# Fitting a minibinder to the TIR-like domain of ThsB

The binder covered a patch of the bacterial Thoeris protein ThsB where loops meet the sides of helices. This surface, on the TIR-like domain, mixed aromatic rings with polar and charged side chains. All structures and binding outcomes here came from prediction, and none was measured in an experiment.

Target sequence: MGLLDFIFGAEKERRKRIFISFAIEDIEYRDYLVRQARKNNSPFDFIDMSAKKAWKQSEWKQKCRTKIKGCDGVIALISKRTYLASGARWEIKCALEEKIPTIGMQIKWNDKGAKPKELKNRKVIRWTWDNISNFIDKI

Starting binder, 66 residues: MKSIFEKMSAEQLLSFARAVLKDPEVASDMPGMMFDEFLAELAKKGGPEGAELVRELKRLSDEFYQ

This is the structural model for those sequences.
């Protein structure tokens, strides 16, 4: 029974893999999110991909696409910096191409940021555990 | 930083809430989840005035969301 419960947990709900796309300038907000998820013992893993060194761009994109394909969903952190963050925007584009569930999340309470073109037809949620959980539960 | 609101008195929470309602820049750079934690503590400790300020601050927050 314990082994079966563990196997079902691992396959079913145990650890959804959520790719976090963000502008490097927003790394402190990404770190806050990860720390809060650990504190709350959340049943999902956050996965990300920092901007790669330029001289390995094609390899970076290939590895990034493989990581995104292995994720159950993508959350894009939205701020004023997202518009100019070509790496983060490429990640969003990649997720949409791979048909991975993708949503934006406003990271500052008093700044809606600038929604990148790649998310034009997607919702941007408020940064609350209820909203994150609702997204995770639907994917 | 997230525990700072739990350590604040009702008077401190009410005072901060009134300041933010008057000038949102008082709480600039605050993560959305941290703002939610503030509202939760304000609702818990702030009595009837706190409840009203929570409603006003949520309405203000909606103007920065879309």
């Amino acid at each position: 029974m314990g082994l079966l419960d563990f196997i079902f947990g691992a396959e079913k709900e145990r650890r959804k893999r959520i790719f976090i796309s963000f502008a490097i300038e927003d790394i402190e907000y990404r770190d806050y999110l990860v720390r809060q998820a650990r504190k709350n013992n959340s049943p999902f893993d956050f996965i990300d991909m920092s901007a790669k060194k330029a001289w390995k761009q094609s390899e970076w994109k290939q590895k990034c696409r493989t990581k995104i394909k292995g994720c159950d969903g993508v959350i894009a952190l939205i701020s004023k910096r997202t518009y100019l963050a070509s790496g983060a925007r490429w990640e969003i584009k990649c997720a949409l191409e791979e048909k991975i569930p993708t949503i934006g999340m406003q990271i500052k309470w008093n700044d809606k940021g600038a929604k990148p073109k790649e998310l034009k037809n997607r919702k941007v949620i408020r940064w609350t555990w209820d909203n994150i959980s609702n997204f995770i539960d639907k994917i | 930083m997230k525990s700072i609101f739990e350590k604040m008195s009702a008077e401190q929470l009410l005072s901060f809430a009134r300041a933010v309602l008057k000038d949102p820049e008082v709480a600039s750079d605050m993560p959305g989840m941290m703002f939610d934690e503030f509202l939760a503590e304000l609702a818990k400790k702030g009595g009837p005035e706190g409840a009203e300020l929570v409603r006003e601050l949520k309405r203000l927050s909606d103007e920065f969301y879309q």

The binder's Val20, Pro24, Ala27, Met30, Phe35, Leu60 and Phe64 gathered around the target's Trp109. Its Pro31 and Met33 lay against target Tyr32 and Trp127, while its Asp29 and Asp62 formed salt bridges with target Lys108 and Arg126, respectively. Each trial mutated the incumbent, the best binder so far.

## Trial 1

Mutating Lys2 to Ile, Asp36 to Ser and Phe64 to Trp made the binder less sticky in the prediction. Phe64, in the third helix, had rested on target Trp109 and Asn110, whereas the other two positions contributed little contact. The larger ring may have fitted poorly, but no reliable pose emerged to show it.

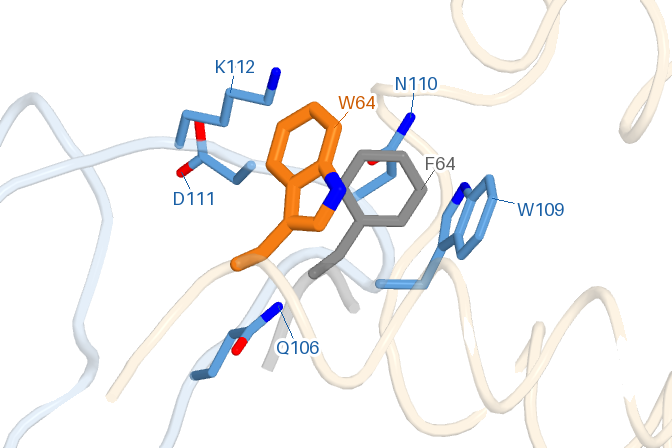
Phe64 to Trp near target Trp109 and Asn110, with the old side chain gray, the new one orange and target residues blue. In every panel, a dashed line is a polar contact in that particular model; the description keeps to bonds found in a majority of the models.

## Trial 2

With Lys2 to Arg and Glu37 to Leu, the predicted result was a loss of binding. Arg2 only brushed target Gln36. Glu37, in the second helix, had grazed target Tyr32 and Gln36, while leucine grazed only Tyr32. The binder's Gln66 also left target Lys112. Removing a polar group beside polar partners may have contributed.

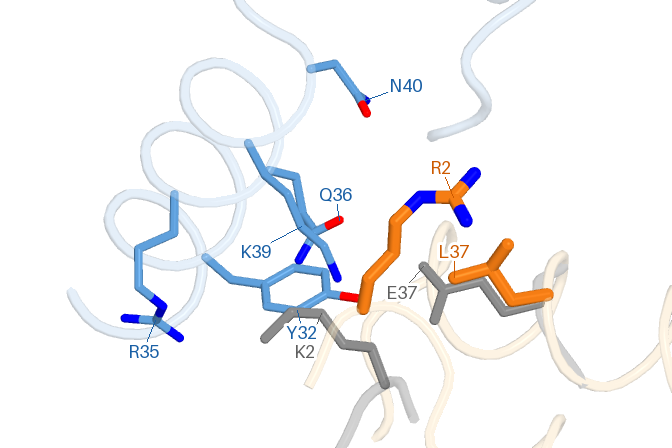
Lys2 to Arg and Glu37 to Leu near target Tyr32, Gln36 and Lys39.

## Trial 3

Glu6 to Lys pushed predicted binding downward. Neither side chain held a steady contact from this early loop, yet the binder's Phe64 lost its packing on target Trp109 and its hydrogen bonds to Gln106 and Lys112. The charge reversal apparently acted indirectly.

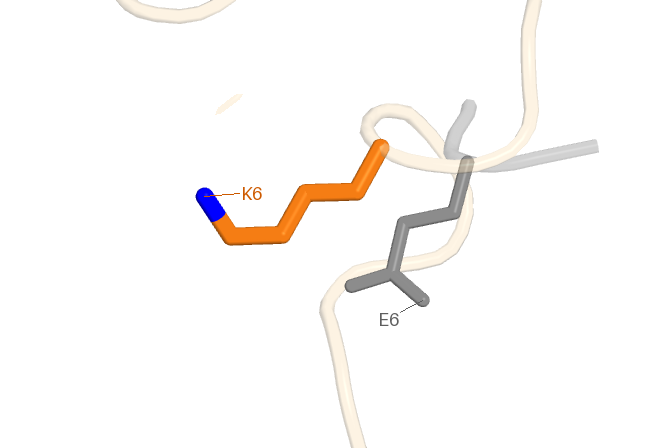
Glu6 to Lys, with no target residue close enough to draw.

## Trial 4

Against the incumbent, Lys2 to Ile, Met34 to Glu and Asp36 to Glu roughly tied on predicted binding. Ile2 skimmed target Lys39. Glu36 settled against target Thr128, but Glu34 gave up most of methionine's contact with target Tyr32. Gain and loss may have cancelled.

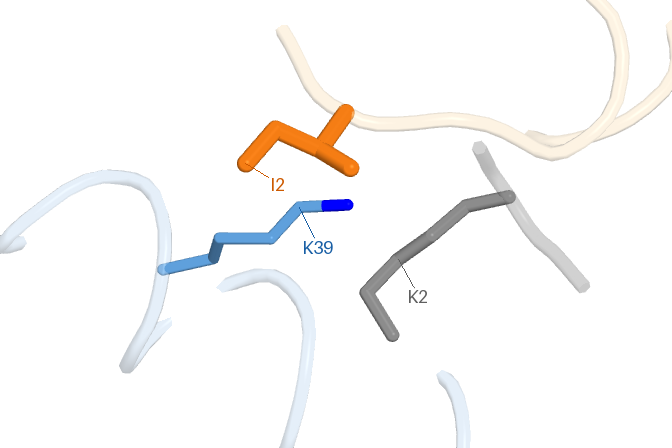
Lys2 to Ile near target Lys39, with the old binder laid onto the new pose.

## Trial 5

Lys2 to Ala and Ala27 to Asp rendered the modelled binder less sticky, with an uncertain pose. Lys2 had no steady partner, but Ala27 had nestled against target Trp109 and hydrogen-bonded to it through its own backbone. A carboxylate probably suited that greasy spot poorly.

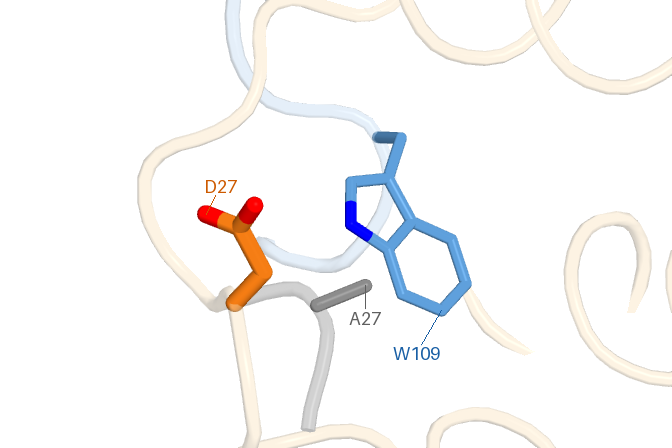
Ala27 to Asp beside target Trp109.

## Trial 6

When the binder took on Phe35 to Met and Phe64 to Tyr, predicted binding fell. Both phenylalanines had leaned on target Trp109, from different helices. A flexible chain or an added hydroxyl could have disturbed that fit, though the pose was too doubtful to tell.

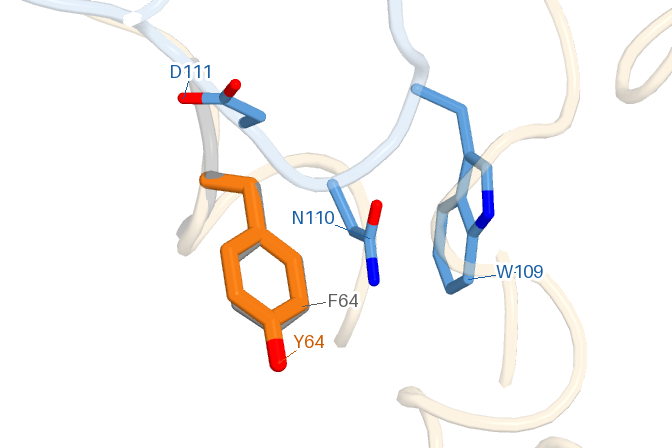
Phe64 to Tyr near target Trp109, Asn110 and Asp111.

## Trial 7

Met30 to Lys and Phe35 to Tyr drove predicted binding sharply downward, leaving no dependable pose. Both original side chains had touched target Trp109, and Met30 had also bonded to it backbone to backbone. Adding a charge and a hydroxyl plausibly spoiled the ring's nonpolar surroundings.

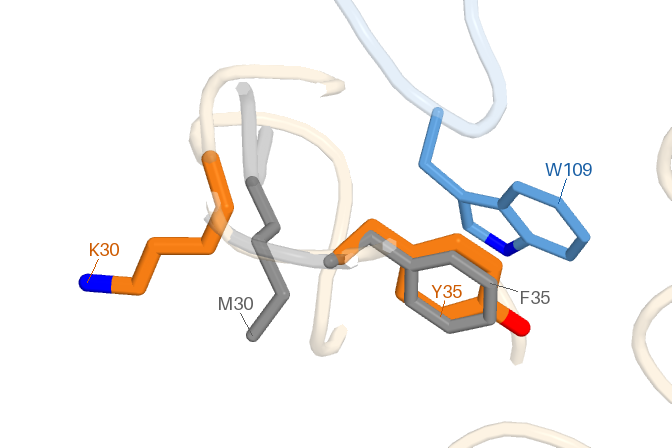
Met30 to Lys and Phe35 to Tyr around target Trp109.

## Trial 8

Against the incumbent, Ser28 to Asn and Tyr65 to Asp lost heavily on predicted binding. Ser28 had only grazed target Asn110. Tyr65 had lain along target Val124, Ile125 and Arg126, hydrogen-bonding to Val124's backbone. A short, charged aspartate may have offered no adequate replacement, but its placement was uncertain.

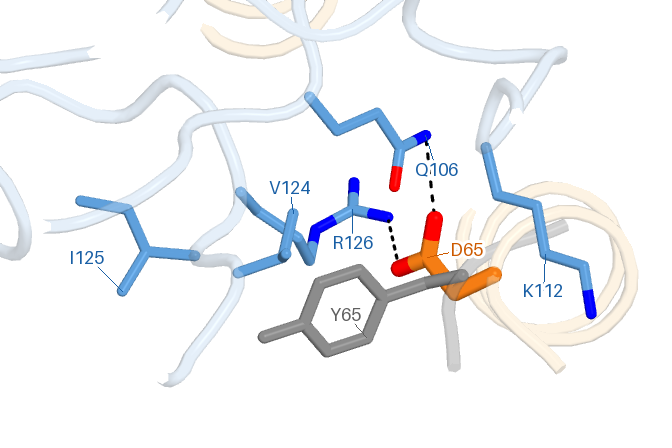
Tyr65 to Asp near target Val124, Ile125 and Arg126.

## Trial 9

Ser28 to Gln, Phe35 to Leu and Phe64 to Glu made the binder far less sticky in the model, which could not place it reliably. Beyond changing a marginal loop contact, this removed two rings from around target Trp109 and brought in a charge, probably eroding the hydrophobic packing.

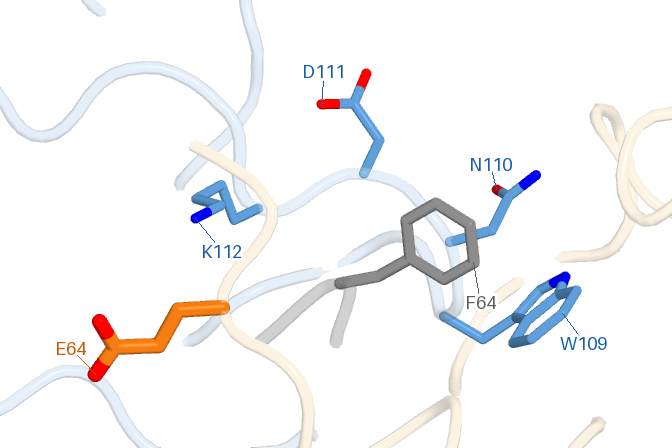
Phe64 to Glu near target Trp109 and Asn110, with the variant laid onto the earlier pose.

## Trial 10

With Glu37 to Trp and Asp62 to Arg, the result was a large predicted loss and no trustworthy pose. Asp62 had paired with target Arg126, so arginine would have set like charges together. Tryptophan may also have crowded target Tyr32 and Gln36.

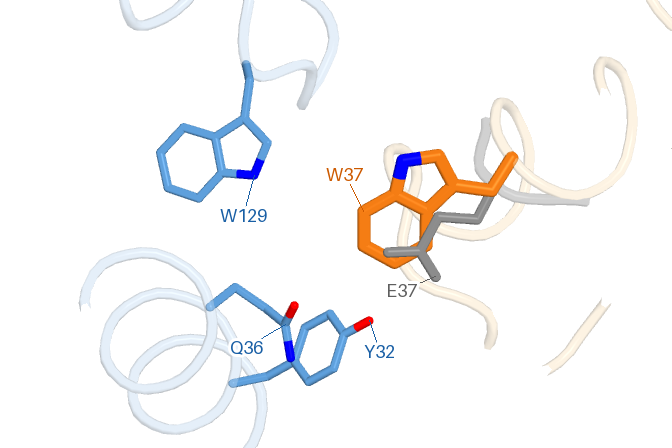
Glu37 to Trp near target Tyr32, Gln36 and Trp129.

## Trial 11

Asp36 to Glu alone pushed predicted binding upward and was carried forward. From the second helix, aspartate had scarcely reached target Trp127 and Thr128. Glutamate lay against Thr128, its extra methylene apparently closing the gap without changing the charge. This suggested that its companions in trial 4 had masked a benefit.

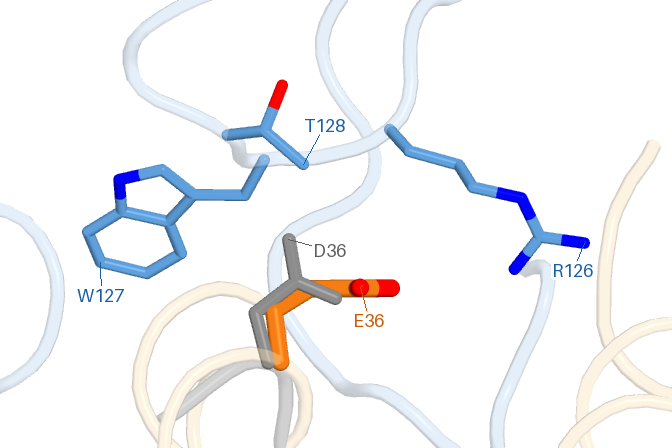
Asp36 to Glu beside target Trp127 and Thr128.

## Trial 12

Against the new incumbent, Phe16 to Tyr, Ser61 to Gln and Tyr65 to Asn won on predicted binding, and all were kept. Position 16 had no steady target contact either way. Ser61 had touched target Trp109 and hydrogen-bonded to Arg126, while Gln61 lay against both and bonded to Trp109's backbone.

Asn65 left tyrosine's site along target Val124 to Arg126. It touched Asn110 and hydrogen-bonded to Gln106 and the backbones of Trp109, Asp111 and Lys112, as the binder's Phe64 lost its bonds to Gln106 and Lys112. Amides both donate and accept hydrogen bonds, which likely suited this loop, though no single mutation could be credited.

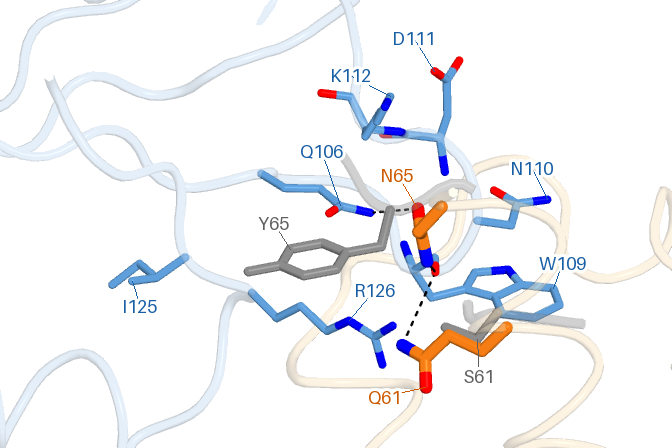
Tyr65 to Asn and Ser61 to Gln among target Gln106, Trp109, Asp111, Lys112 and Arg126.

## Trial 13

Ser28 to Tyr and Gly32 to Val rendered the binder far less sticky in the prediction, with no credible pose. Ser28 had only skimmed target Lys108 and Asn110, but Gly32 had bonded backbone to backbone with target Ile107. So close an approach may have left no room for valine.

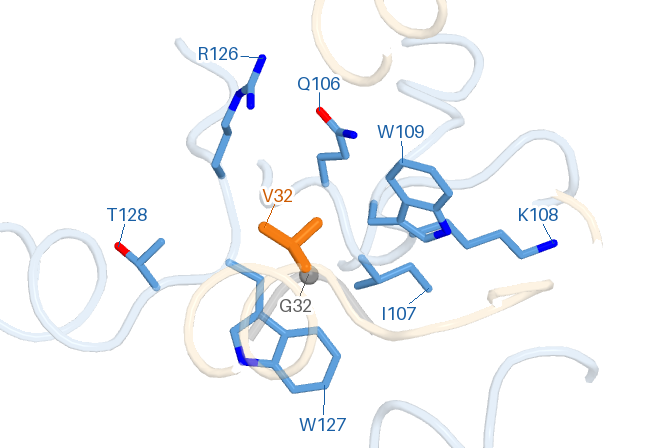
Gly32 to Val near target Ile107, Trp109 and Trp127.

## Trial 14

When the binder took on Lys2 to Gly, predicted binding was about unchanged, and the incumbent stayed. Lysine had no steady partner and glycine merely brushed target Lys39, so this side chain seemed dispensable.

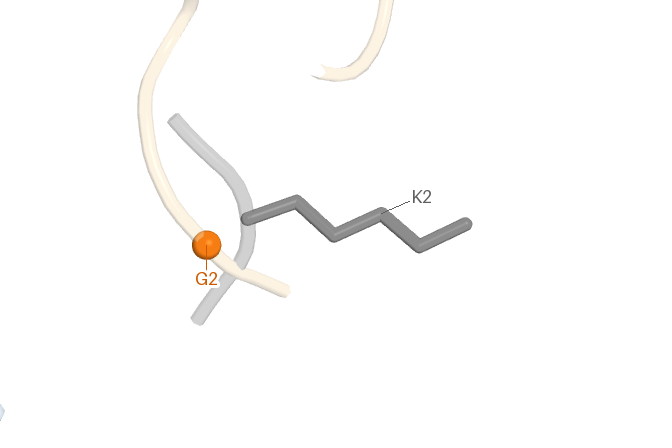
Lys2 to Gly, with no target residue near enough to draw.

## Trial 15

Leu60 to Gly sent predicted binding steeply downward and left the pose unresolved. Leucine had pressed on target Trp109 from the third helix. Glycine removed that nonpolar surface and may also have loosened the helix.

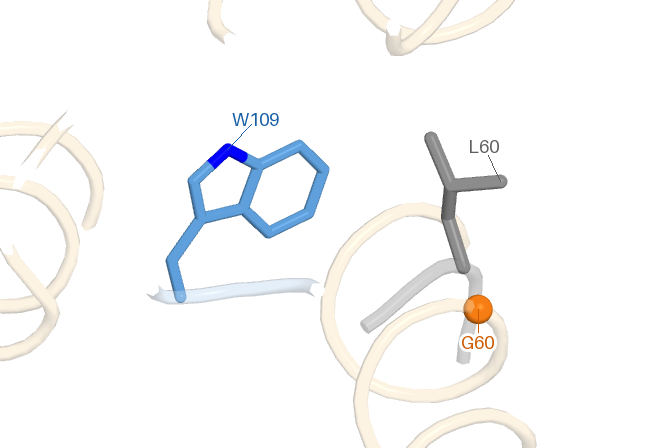
Leu60 to Gly beside target Trp109.

## Trial 16

Against the incumbent, Ala27 to Ile, Asp29 to Thr and Asp62 to Asn lost badly on predicted binding. The charges that had paired with target Lys108 and Arg126 were gone, and a bulkier residue replaced the alanine against Trp109. Without a reliable pose, the causes could not be separated.

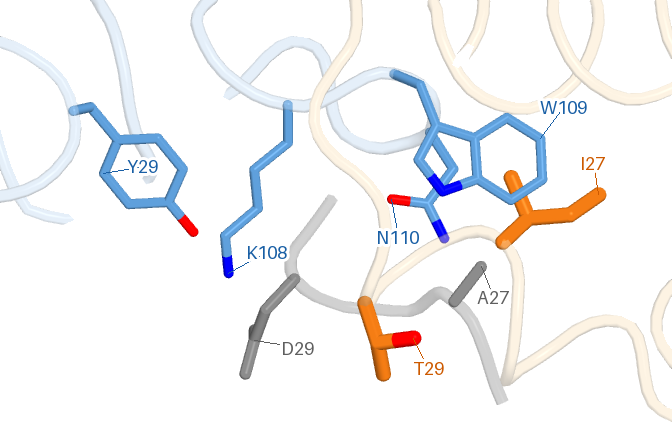
Asp29 to Thr and Ala27 to Ile near target Tyr29, Lys108 and Trp109, with the variant laid onto the earlier pose.

## Trial 17

Lys58 to Arg and Phe64 to Leu made the modelled binder stickier, and both were kept. Position 58 had no steady target contact before or after, and Leu64 touched target Trp109 and Asn110 as phenylalanine had. A smaller nonpolar residue may have fitted better beside the binder's Asn65, but the contacts did not explain the gain.

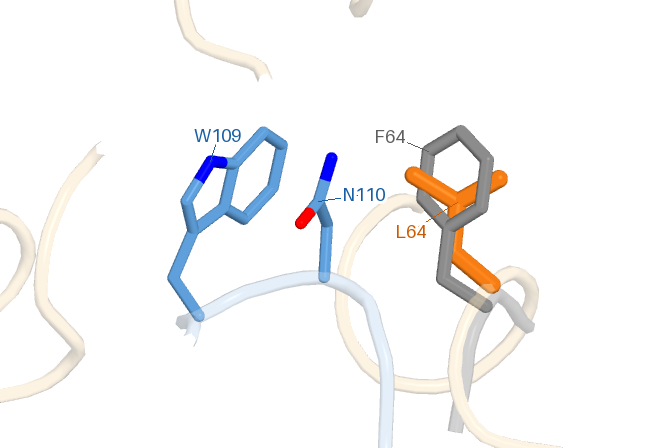
Phe64 to Leu against target Trp109 and Asn110.

## Trial 18

With Met34 to Ile, Glu37 to Tyr and Asn65 to Glu, the result was a large predicted loss. Ile34 retained contact with target Tyr32, but the binder's Pro31 lost it. Glu37 had hydrogen-bonded to target Tyr32 and Gln36, and tyrosine kept only the Gln36 bond. Glu65 still met target Gln106 and Asn110 and gained a salt bridge to Arg126, but lost asparagine's bonds to the loop backbone. The new ion pair apparently could not offset these losses.

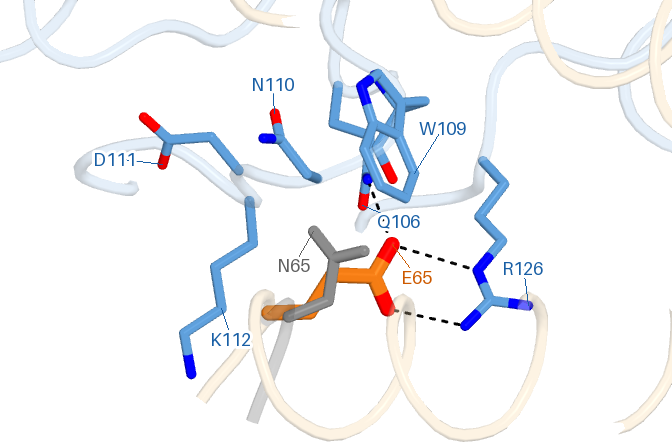
Asn65 to Glu among target Gln106, Asn110, Lys112 and Arg126.

## The final design

The best design came from trial 17. It carried Phe16 to Tyr, Asp36 to Glu, Lys58 to Arg, Ser61 to Gln, Phe64 to Leu and Tyr65 to Asn. Its interface was confidently modelled, and its predicted binding was far better than the starting binder's.

Final sequence: MKSIFEKMSAEQLLSYARAVLKDPEVASDMPGMMFEEFLAELAKKGGPEGAELVRELRRLQDELNQ

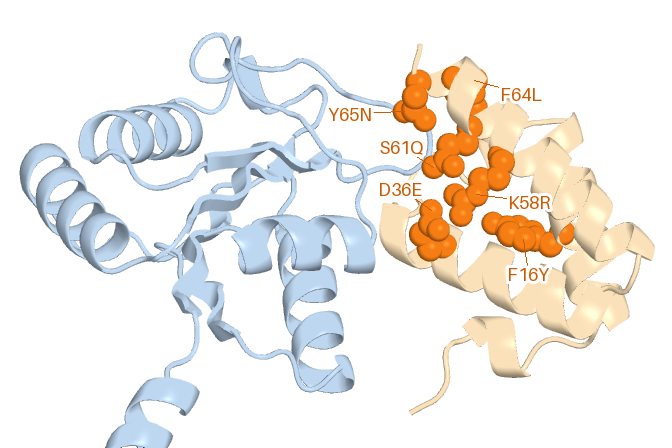
The final complex, with the target pale blue, the binder pale orange and side chains that differ from the start as orange spheres.

## What this target wanted

The predictions favored a nonpolar enclosure for target Trp109, built from binder Val20, Pro24, Ala27, Met30, Phe35, Leu60 and Leu64. Beside it, Gly32 met the backbone of target Ile107, and Pro31, Met33 and Met34 covered target Tyr32.

Around that core, they favored polar side chains of the right reach: Glu36 against target Thr128, Glu37 toward Tyr32 and Gln36, amides at binder positions 61 and 65 for the Trp109 loop's backbone, and aspartates at 29 and 62 facing target Lys108 and Arg126.

They disfavored stripping away binder Leu60 or reversing the charge at Glu6. On weaker evidence, since the mutations came in groups, they also argued against charges around target Trp109, bulk at binder positions 27 and 32, acids at 65, and giving up the aspartate salt bridges.